Mutating a minibinder against the ribonuclease VapC

The starting design is a 91-residue minibinder that lays its fourth helix across the bacterial ribonuclease VapC, with its N-terminal loop and third helix touching on either side. All structures and effects on binding described here are computed estimates, untested by experiment.

The target sequence is: MRAIDTNVVVRFLTGDDPVQAQASRAVIAAGDIFIATTVLLETEWVLRSGYGFEASRIGAAMRALAGLAGVTVEEPMVLARALDWHEAGMDFADALHLSKTTGCEVFLTFDRRLAKAAEALAPIKVESP

The starting binder is: MKFDPKKALEFIEKLEKDGNKSAKLFEQSLRIFAENGGKFDPEKMKEVYKQFPDKPVLMYAQQILFHLILNGVPPTTLEELKEYFKELIKQ

The two are predicted to dock like this:
């Protein structure tokens, strides 16, 4: 498999920079592509903070990317859970962090907004330290 | 440099004139996306995508779909898609 970085993902998704977008299409068209969870985390931030796209649209784009033939994501079930919680209103980084806690008894955080969202959405206990 | 709506419009127009199989497949992918409430269905899309005879054409069609997803635009036909890009060019 061939790993791609955040910029290749972003150019493919947005079409921004026609030369790099075309190169990104060619890379992904050849198939056998691997995308790390950390690359997906950074991709969400770039699309939200750098391009100003709405959360629901970013989530939909990442689902579609992960569903393409020839693309393998590092942790498909972690991503699927995180995208579900993100669609329901959770910040994507928080959703990913929570989704990776399979087998943990509790997630400790100072973030009351996250704790409230997780209580409604996630099966893991979320508590203040 | 941002996504180029003029180039996308030219691509669609050329596709309709030259490669009617690819134009039908692209329009089918738009309908599948719209019928699934604007969510990507990987199994249905895979069946359409594997039928494309020209891989560079497929990949640019997919990039147009990602543009539509990111911007929340749900066209169901190539005519609607052309109107969308014509409107973007006016801006």
């Amino acid at each position: 498999m061939r790993a791609i970085d955040t910029n290749v993902v972003v150019r493919f998704l947005t079409g921004d920079d026609p030369v790099q977008a075309q190169a990104s299409r060619a890379v992904i068209a050849a198939g056998d592509i691997f995308i790390a969870t950390t690359v997906l985390l950074e991709t969400e931030w770039v699309l939200r903070s750098g391009y100003g796209f709405e959360a629901s649209r970013i989530g939909a784009a990442m689902r579609a990317l992960a569903g393409l033939a020839g693309v393998t994501v590092e942790e498909p079930m972690v991503l699927a859970r995180a995208l579900d919680w993100h669609e329901a209103g959770m910040d994507f980084a928080d959703a990913l962090h929570l989704s990776k806690t399979t087998g943990c008894e509790v997630f400790l955080t100072f973030d009351r907004r996250l704790a409230k969202a997780a209580e409604a959405l996630a099966p893991i206990k979320v508590e203040s330290p | 440099m941002k996504f180029d709506p003029k180039k996308a419009l030219e691509f669609i127009e050329k596709l309709e004139k030259d490669g009617n199989k690819s134009a039908k497949l692209f329009e089918q992918s738009l309908r599948i996306f719209a019928e699934n409430g604007g969510k990507f269905d990987p199994e249905k899309m895979k069946e359409v995508y594997k039928q494309f005879p020209d891989k560079p054409v497929l990949m640019y069609a997919q990039q147009i779909l990602f543009h539509l997803i990111l911007n929340g635009v749900p066209p169901t036909t190539l005519e609607e898609l052309k109107e969308y890009f014509k409107e973007l060019i006016k801006q």

Along helix 4, binder residues F66, I69 and L70 cover a largely nonpolar patch that includes the target's F12, L13, F53, A61 and L65. Nearby, the binder's M59, Y60 and Q63 gather around target R25. Each mutant is built from and compared with the reference, the best design so far. Mutations always name binder residues.

K55E, in helix 4, ranks lower than the starting design. The lysine rests against target A29 and hydrogen-bonds to its backbone, whereas glutamate only grazes it. A carboxylate cannot donate a hydrogen bond to a backbone carbonyl, which may explain the drop.

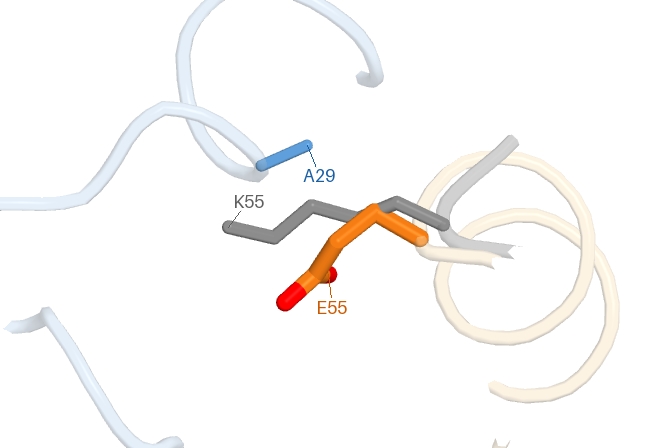
K55E beside target A29, with the old side chain gray, the new one orange and target residues blue. These views use one predicted model apiece and draw its polar contacts as dashes; the text follows the consensus of the predictions, so the two can differ.

M1I, at the N-terminus, also ranks worse. Methionine lies against target D17 and P18 and pairs its backbone with that of D17. Isoleucine keeps only glancing contacts, and the binder's K55 loses its hydrogen bond too. A branched side chain may fit this loop less comfortably.

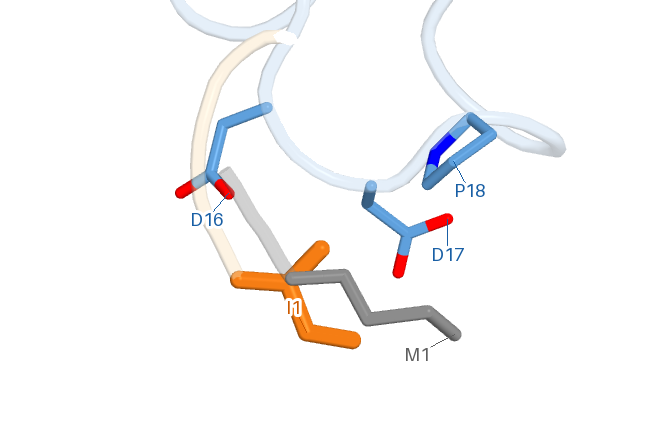
M1I with target D16, D17 and P18.

F66Y underperforms by a wide margin in silico, and the binder can no longer be placed reliably. The phenylalanine sits among target F12, L13, A61, A64, L65 and L68. Tyrosine adds just a hydroxyl, but these greasy side chains probably offer it neither room nor a hydrogen-bonding partner.

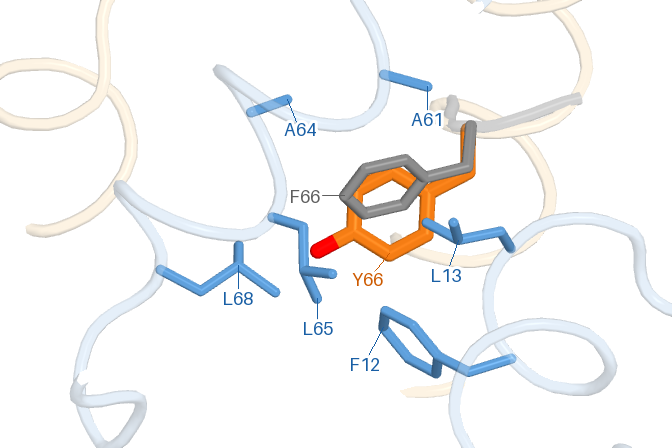
F66Y laid onto the earlier pose, among target F12, L13, A61, A64, L65 and L68.

P42N, in helix 3, ranks higher and becomes the reference. Asparagine keeps proline's contact with target G67 and adds a hydrogen bond to the backbone of target R63. Proline has no polar side chain to offer, so that bond is a plausible source of the gain.

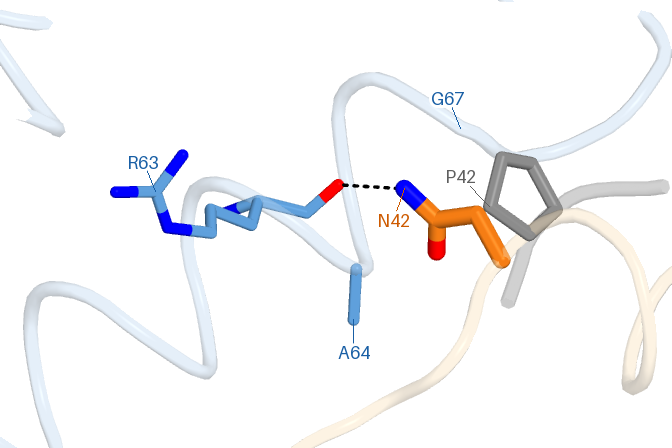
P42N near target R63, A64 and G67.

The combination K39Q/K55G/N71D ranks far lower. Q39 gives up a salt bridge with target E87, G55 leaves target A29, and D71 keeps the backbone hydrogen bond to target R57. The binder's M1 and Q63 also lose hydrogen bonds, to target D17 and the R11 backbone respectively. No single mutation can be blamed.

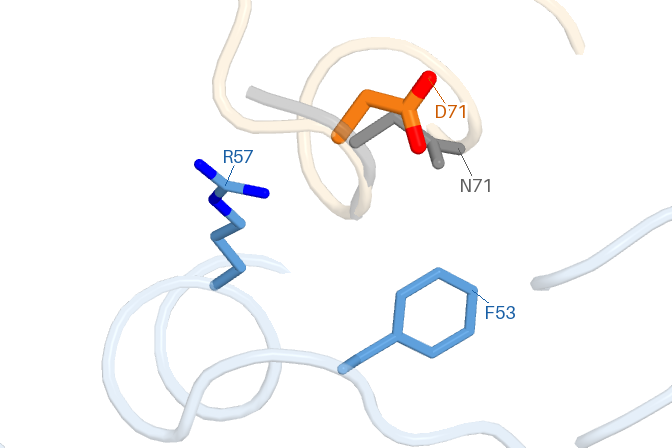
N71D with target F53 and R57.

With Y60P, the design ranks much worse. Tyrosine lies against target R25, and proline makes no lasting contact. Proline also lacks the amide hydrogen that a helix needs, and a distorted helix 4 could explain why the binder's M59 leaves target I28 and its Q63 loses the bond to target R11.

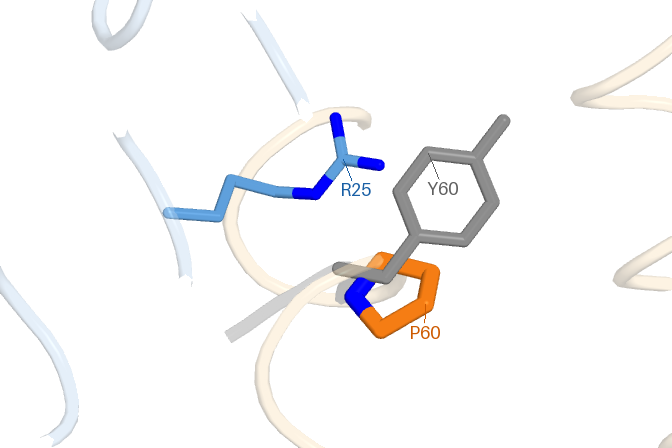
Y60P beside target R25.

M1R/K46R/T76S outperforms the reference in silico, and all three mutations carry forward. R46, in helix 3, hydrogen-bonds to the backbone of target G67, which lysine only brushed. R1 loses methionine's backbone pairing and skims the target's acidic D16 and D17, while position 76 stays off the interface. The backbones of binder G38 and I69 gain hydrogen bonds to target R57. The credit belongs to the set as a whole.

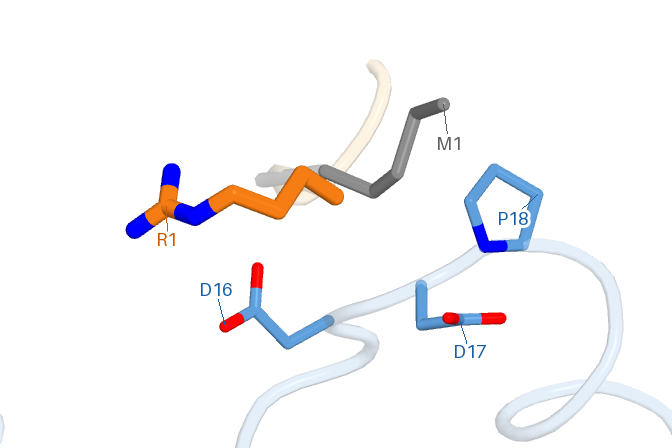
M1R with target D16, D17 and P18.

N71K, in helix 4, ranks level with the reference and is not kept. Lysine's longer chain settles against target F53, which asparagine hardly reaches, and binder F3 and Q63 gain hydrogen bonds to target D16 and A21. Extra contacts do not guarantee a better rank.

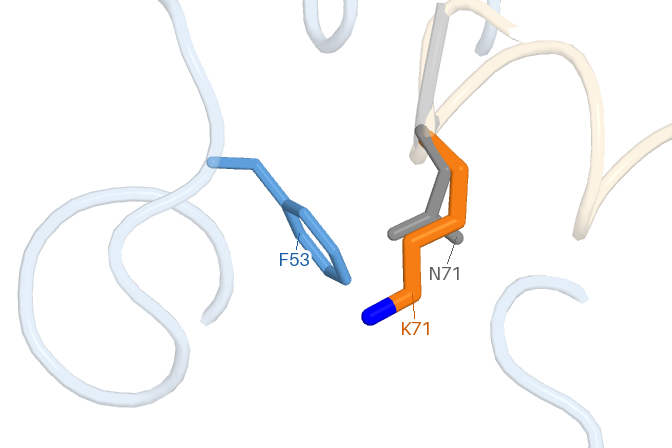
N71K beside target F53.

Y60I ranks far below the reference. Like proline, isoleucine fails to hold target R25, and the binder's M59 shifts away from target F12 and I28. Since isoleucine can sit in a helix, the shared problem is probably loss of the aromatic ring, whose flat face suits an arginine.

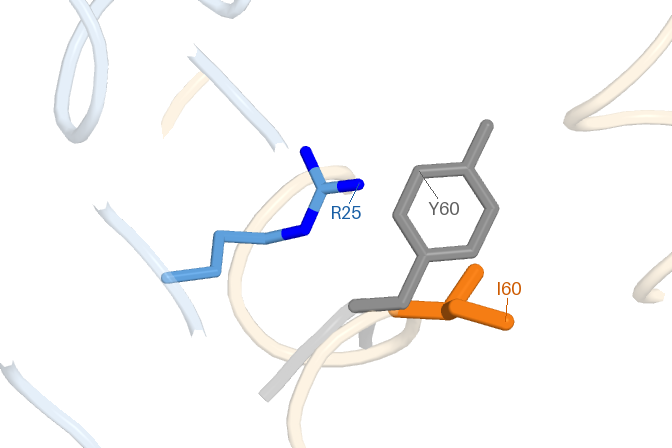
Y60I beside target R25.

In silico, F3I/R46K/K55Y underperforms heavily. I3 trades phenylalanine's contact with target G15 for a backbone hydrogen bond to target T14, while Y55 still touches target A29. K46 loses the bond to target G67, and binder I69 loses its bond to target R57. These losses may matter, but their effects cannot be separated.

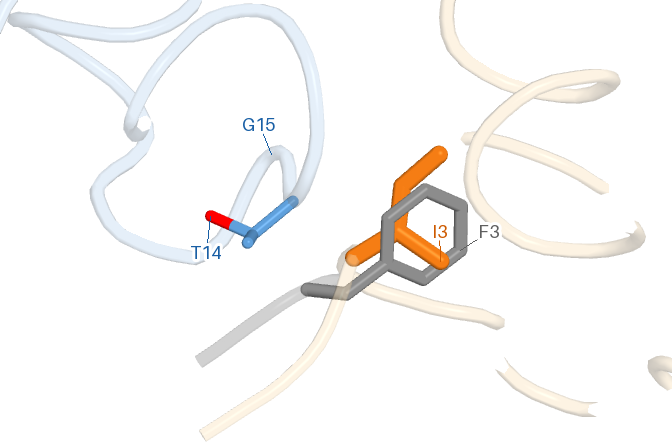
F3I with target T14 and G15.

Restoring proline with N42P ranks worse. The contact with target G67 survives, but the hydrogen bond to the target's R63 backbone disappears, as does the bond from binder G38 to target R57. Asparagine has now beaten proline in two different backgrounds.

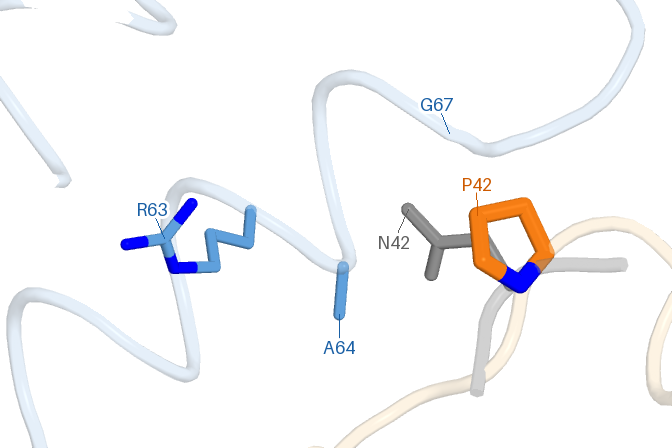
N42P near target R63, A64 and G67.

R1M/F40M/N42P ranks much lower. M1 recovers its backbone pairing with target D17, and M40 touches target A64 as phenylalanine did. P42 again loses the bond to target R63, and binder F3 leaves target G15. The drop exceeds that of N42P alone, suggesting a further cost from one or both of the other mutations.

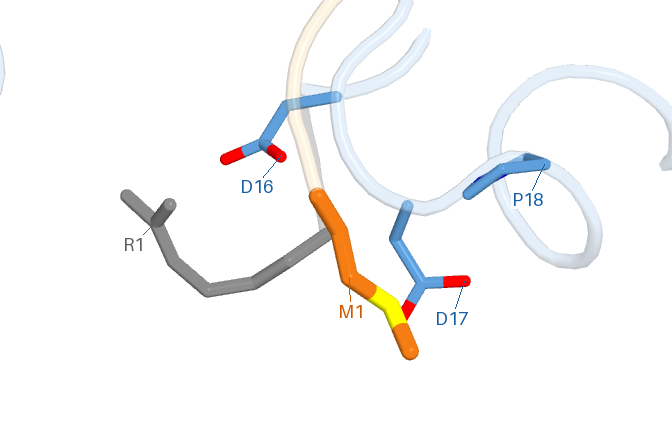
R1M with target D16, D17 and P18.

L70Q leaves the design ranking far worse, with no dependable placement on the target. Leucine fits among target L13, T14, F53 and A61. Glutamine is similar in size, but burying its amide here would probably strip away water without supplying replacement hydrogen bonds.

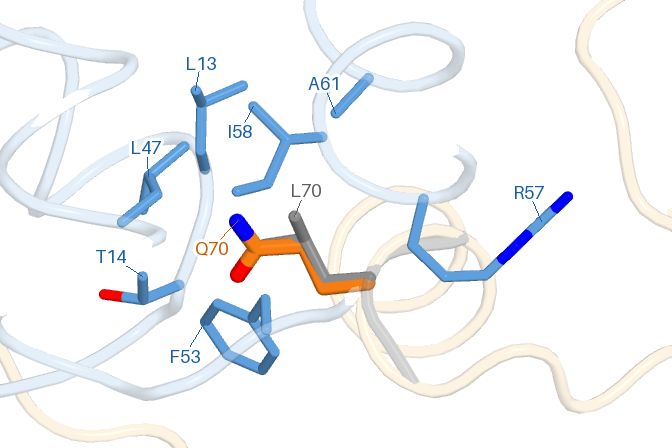
L70Q laid onto the earlier pose, with target L13, T14, L47, F53, R57, I58 and A61.

F66M ranks about the same as the reference, which stays unchanged. Methionine retains phenylalanine's contacts except that with target A61, while contacts elsewhere are both gained and lost. Set beside F66Y, this suggests the pocket needs nonpolar bulk more than an aromatic ring.

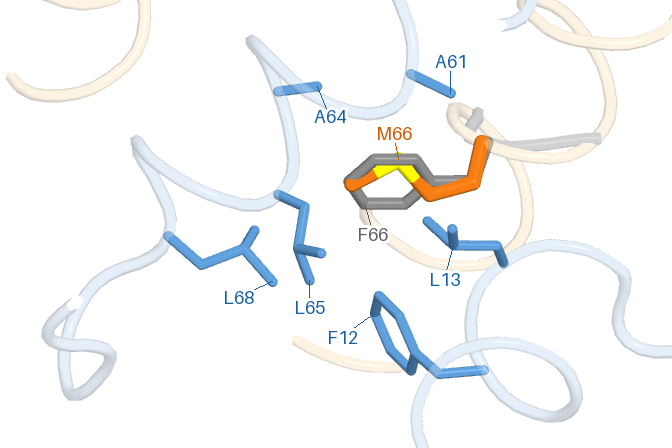
F66M among target F12, L13, A61, A64, L65 and L68.

Q63E, in helix 4, underperforms badly in silico. Glutamine hydrogen-bonds to target R25 and to the backbones of target R11 and F12. Glutamate forms a salt bridge with R25 but loses the backbone bonds, presumably because it has no amide NH2 to donate to carbonyls. The binder's Y60 also slips off R25. The new charge pair does not appear to make up for the lost network.

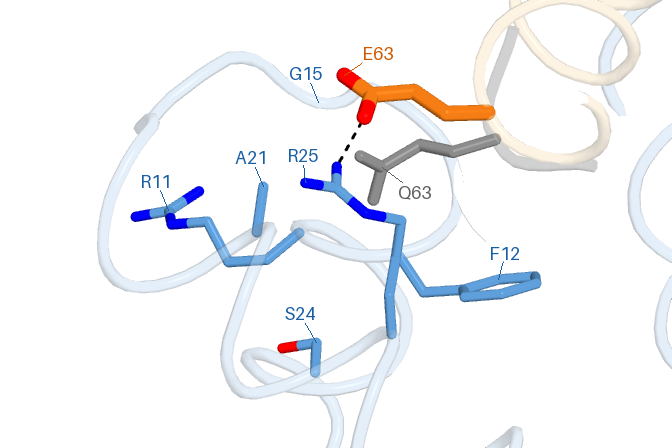
Q63E with target R11, F12, G15, A21, S24 and R25.

F3Y/Q63E/L70A ranks far lower, and its position on the target is too uncertain to read contacts from. Q63E is already costly alone. Alanine probably leaves a gap where leucine met target L13 and F53, while the effect of Y3 is unknown.

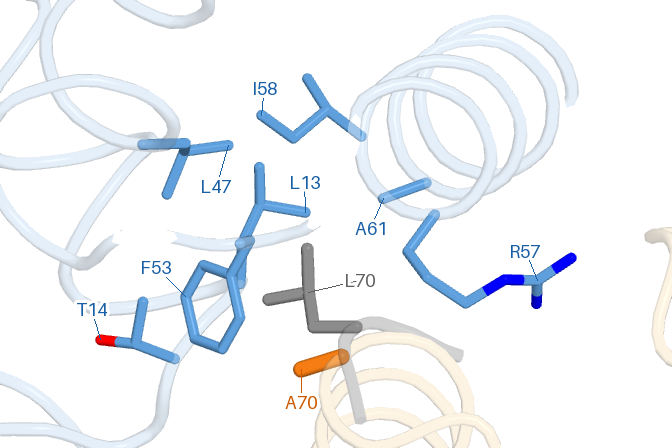
L70A laid onto the earlier pose, with target L13, T14, L47, F53, R57, I58 and A61.

K2A/Q63R/I69N likewise ranks much worse and yields no trustworthy binding arrangement. Arginine at 63 would bring a bulky positive group near target R25, and asparagine would replace a nonpolar contact with target A60 and A61. Either could be harmful. K2 only brushes the target, but none of these mutations is tested alone.

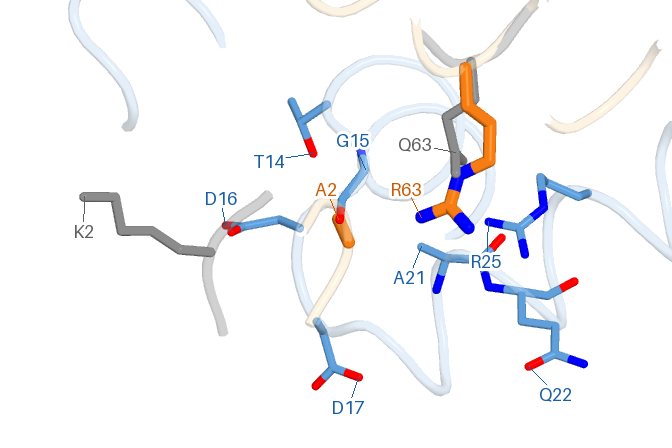
Q63R and K2A laid onto the earlier pose, with target T14, G15, D16, D17, A21, Q22 and R25.

F66Y, now made on the current reference, ranks far lower once more. The binder again has no well-defined placement, so the mutations gathered elsewhere do not appear to offset a hydroxyl in this nonpolar pocket.

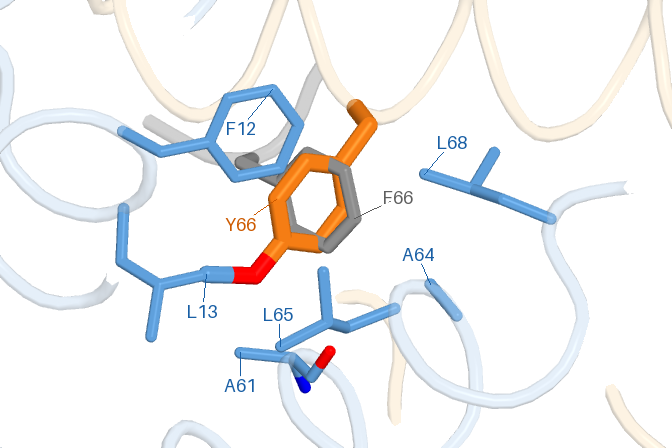
F66Y with target F12, L13, A61, A64, L65 and L68.

M59A, in helix 4, ranks higher and is kept. Alanine still touches target R25 and A29 but gives up target F12 and I28. Binder Q63 now rests against F12, and binder R46 and Y49 reach target A69 and L68, although the hydrogen bonds to target R57 are lost. The small, helix-friendly residue may let its neighbors settle better, but the contacts alone do not explain the gain.

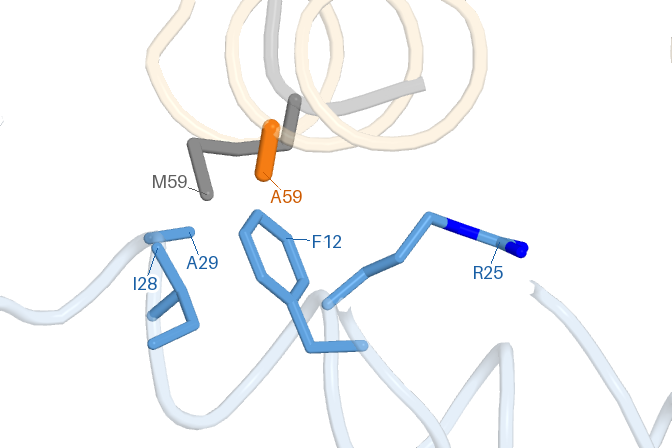
M59A with target F12, R25, I28 and A29.

The best design overall carries M1R/P42N/K46R/M59A/T76S. It ranks far higher than the start, and its interface is predicted with confidence.

Its sequence is: RKFDPKKALEFIEKLEKDGNKSAKLFEQSLRIFAENGGKFDNEKMREVYKQFPDKPVLAYAQQILFHLILNGVPPSTLEELKEYFKELIKQ

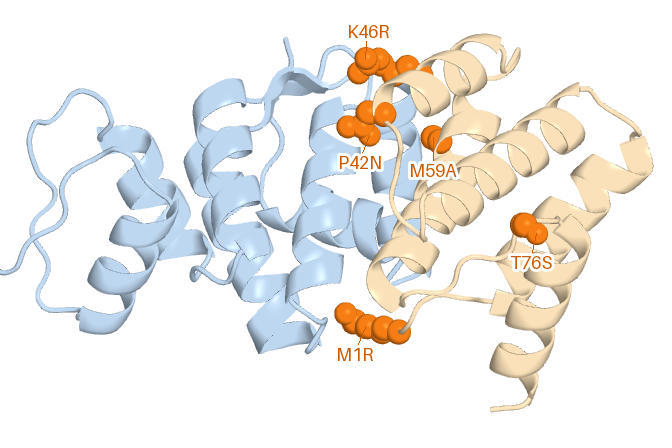
The final complex, with the target pale blue, the binder pale orange and side chains that differ from the start as orange spheres.

The predictions favor a binder whose helix 4 covers VapC's nonpolar patch with phenylalanine or methionine at 66 and leucine at 70, with I69 alongside. Next to that patch, they favor glutamine at 63 to hydrogen-bond with the target's backbone and R25, tyrosine at 60 to lie against R25, and a small alanine at 59. Toward the edges, they prefer asparagine to proline at 42 and lysine to glutamate at 55, while the arginines at 1 and 46 are supported only as part of a combination. They argue against polar groups at 66 or 70, losing the ring at 60, and exchanging the neutral amide at 63 for a charge, even one that forms a salt bridge.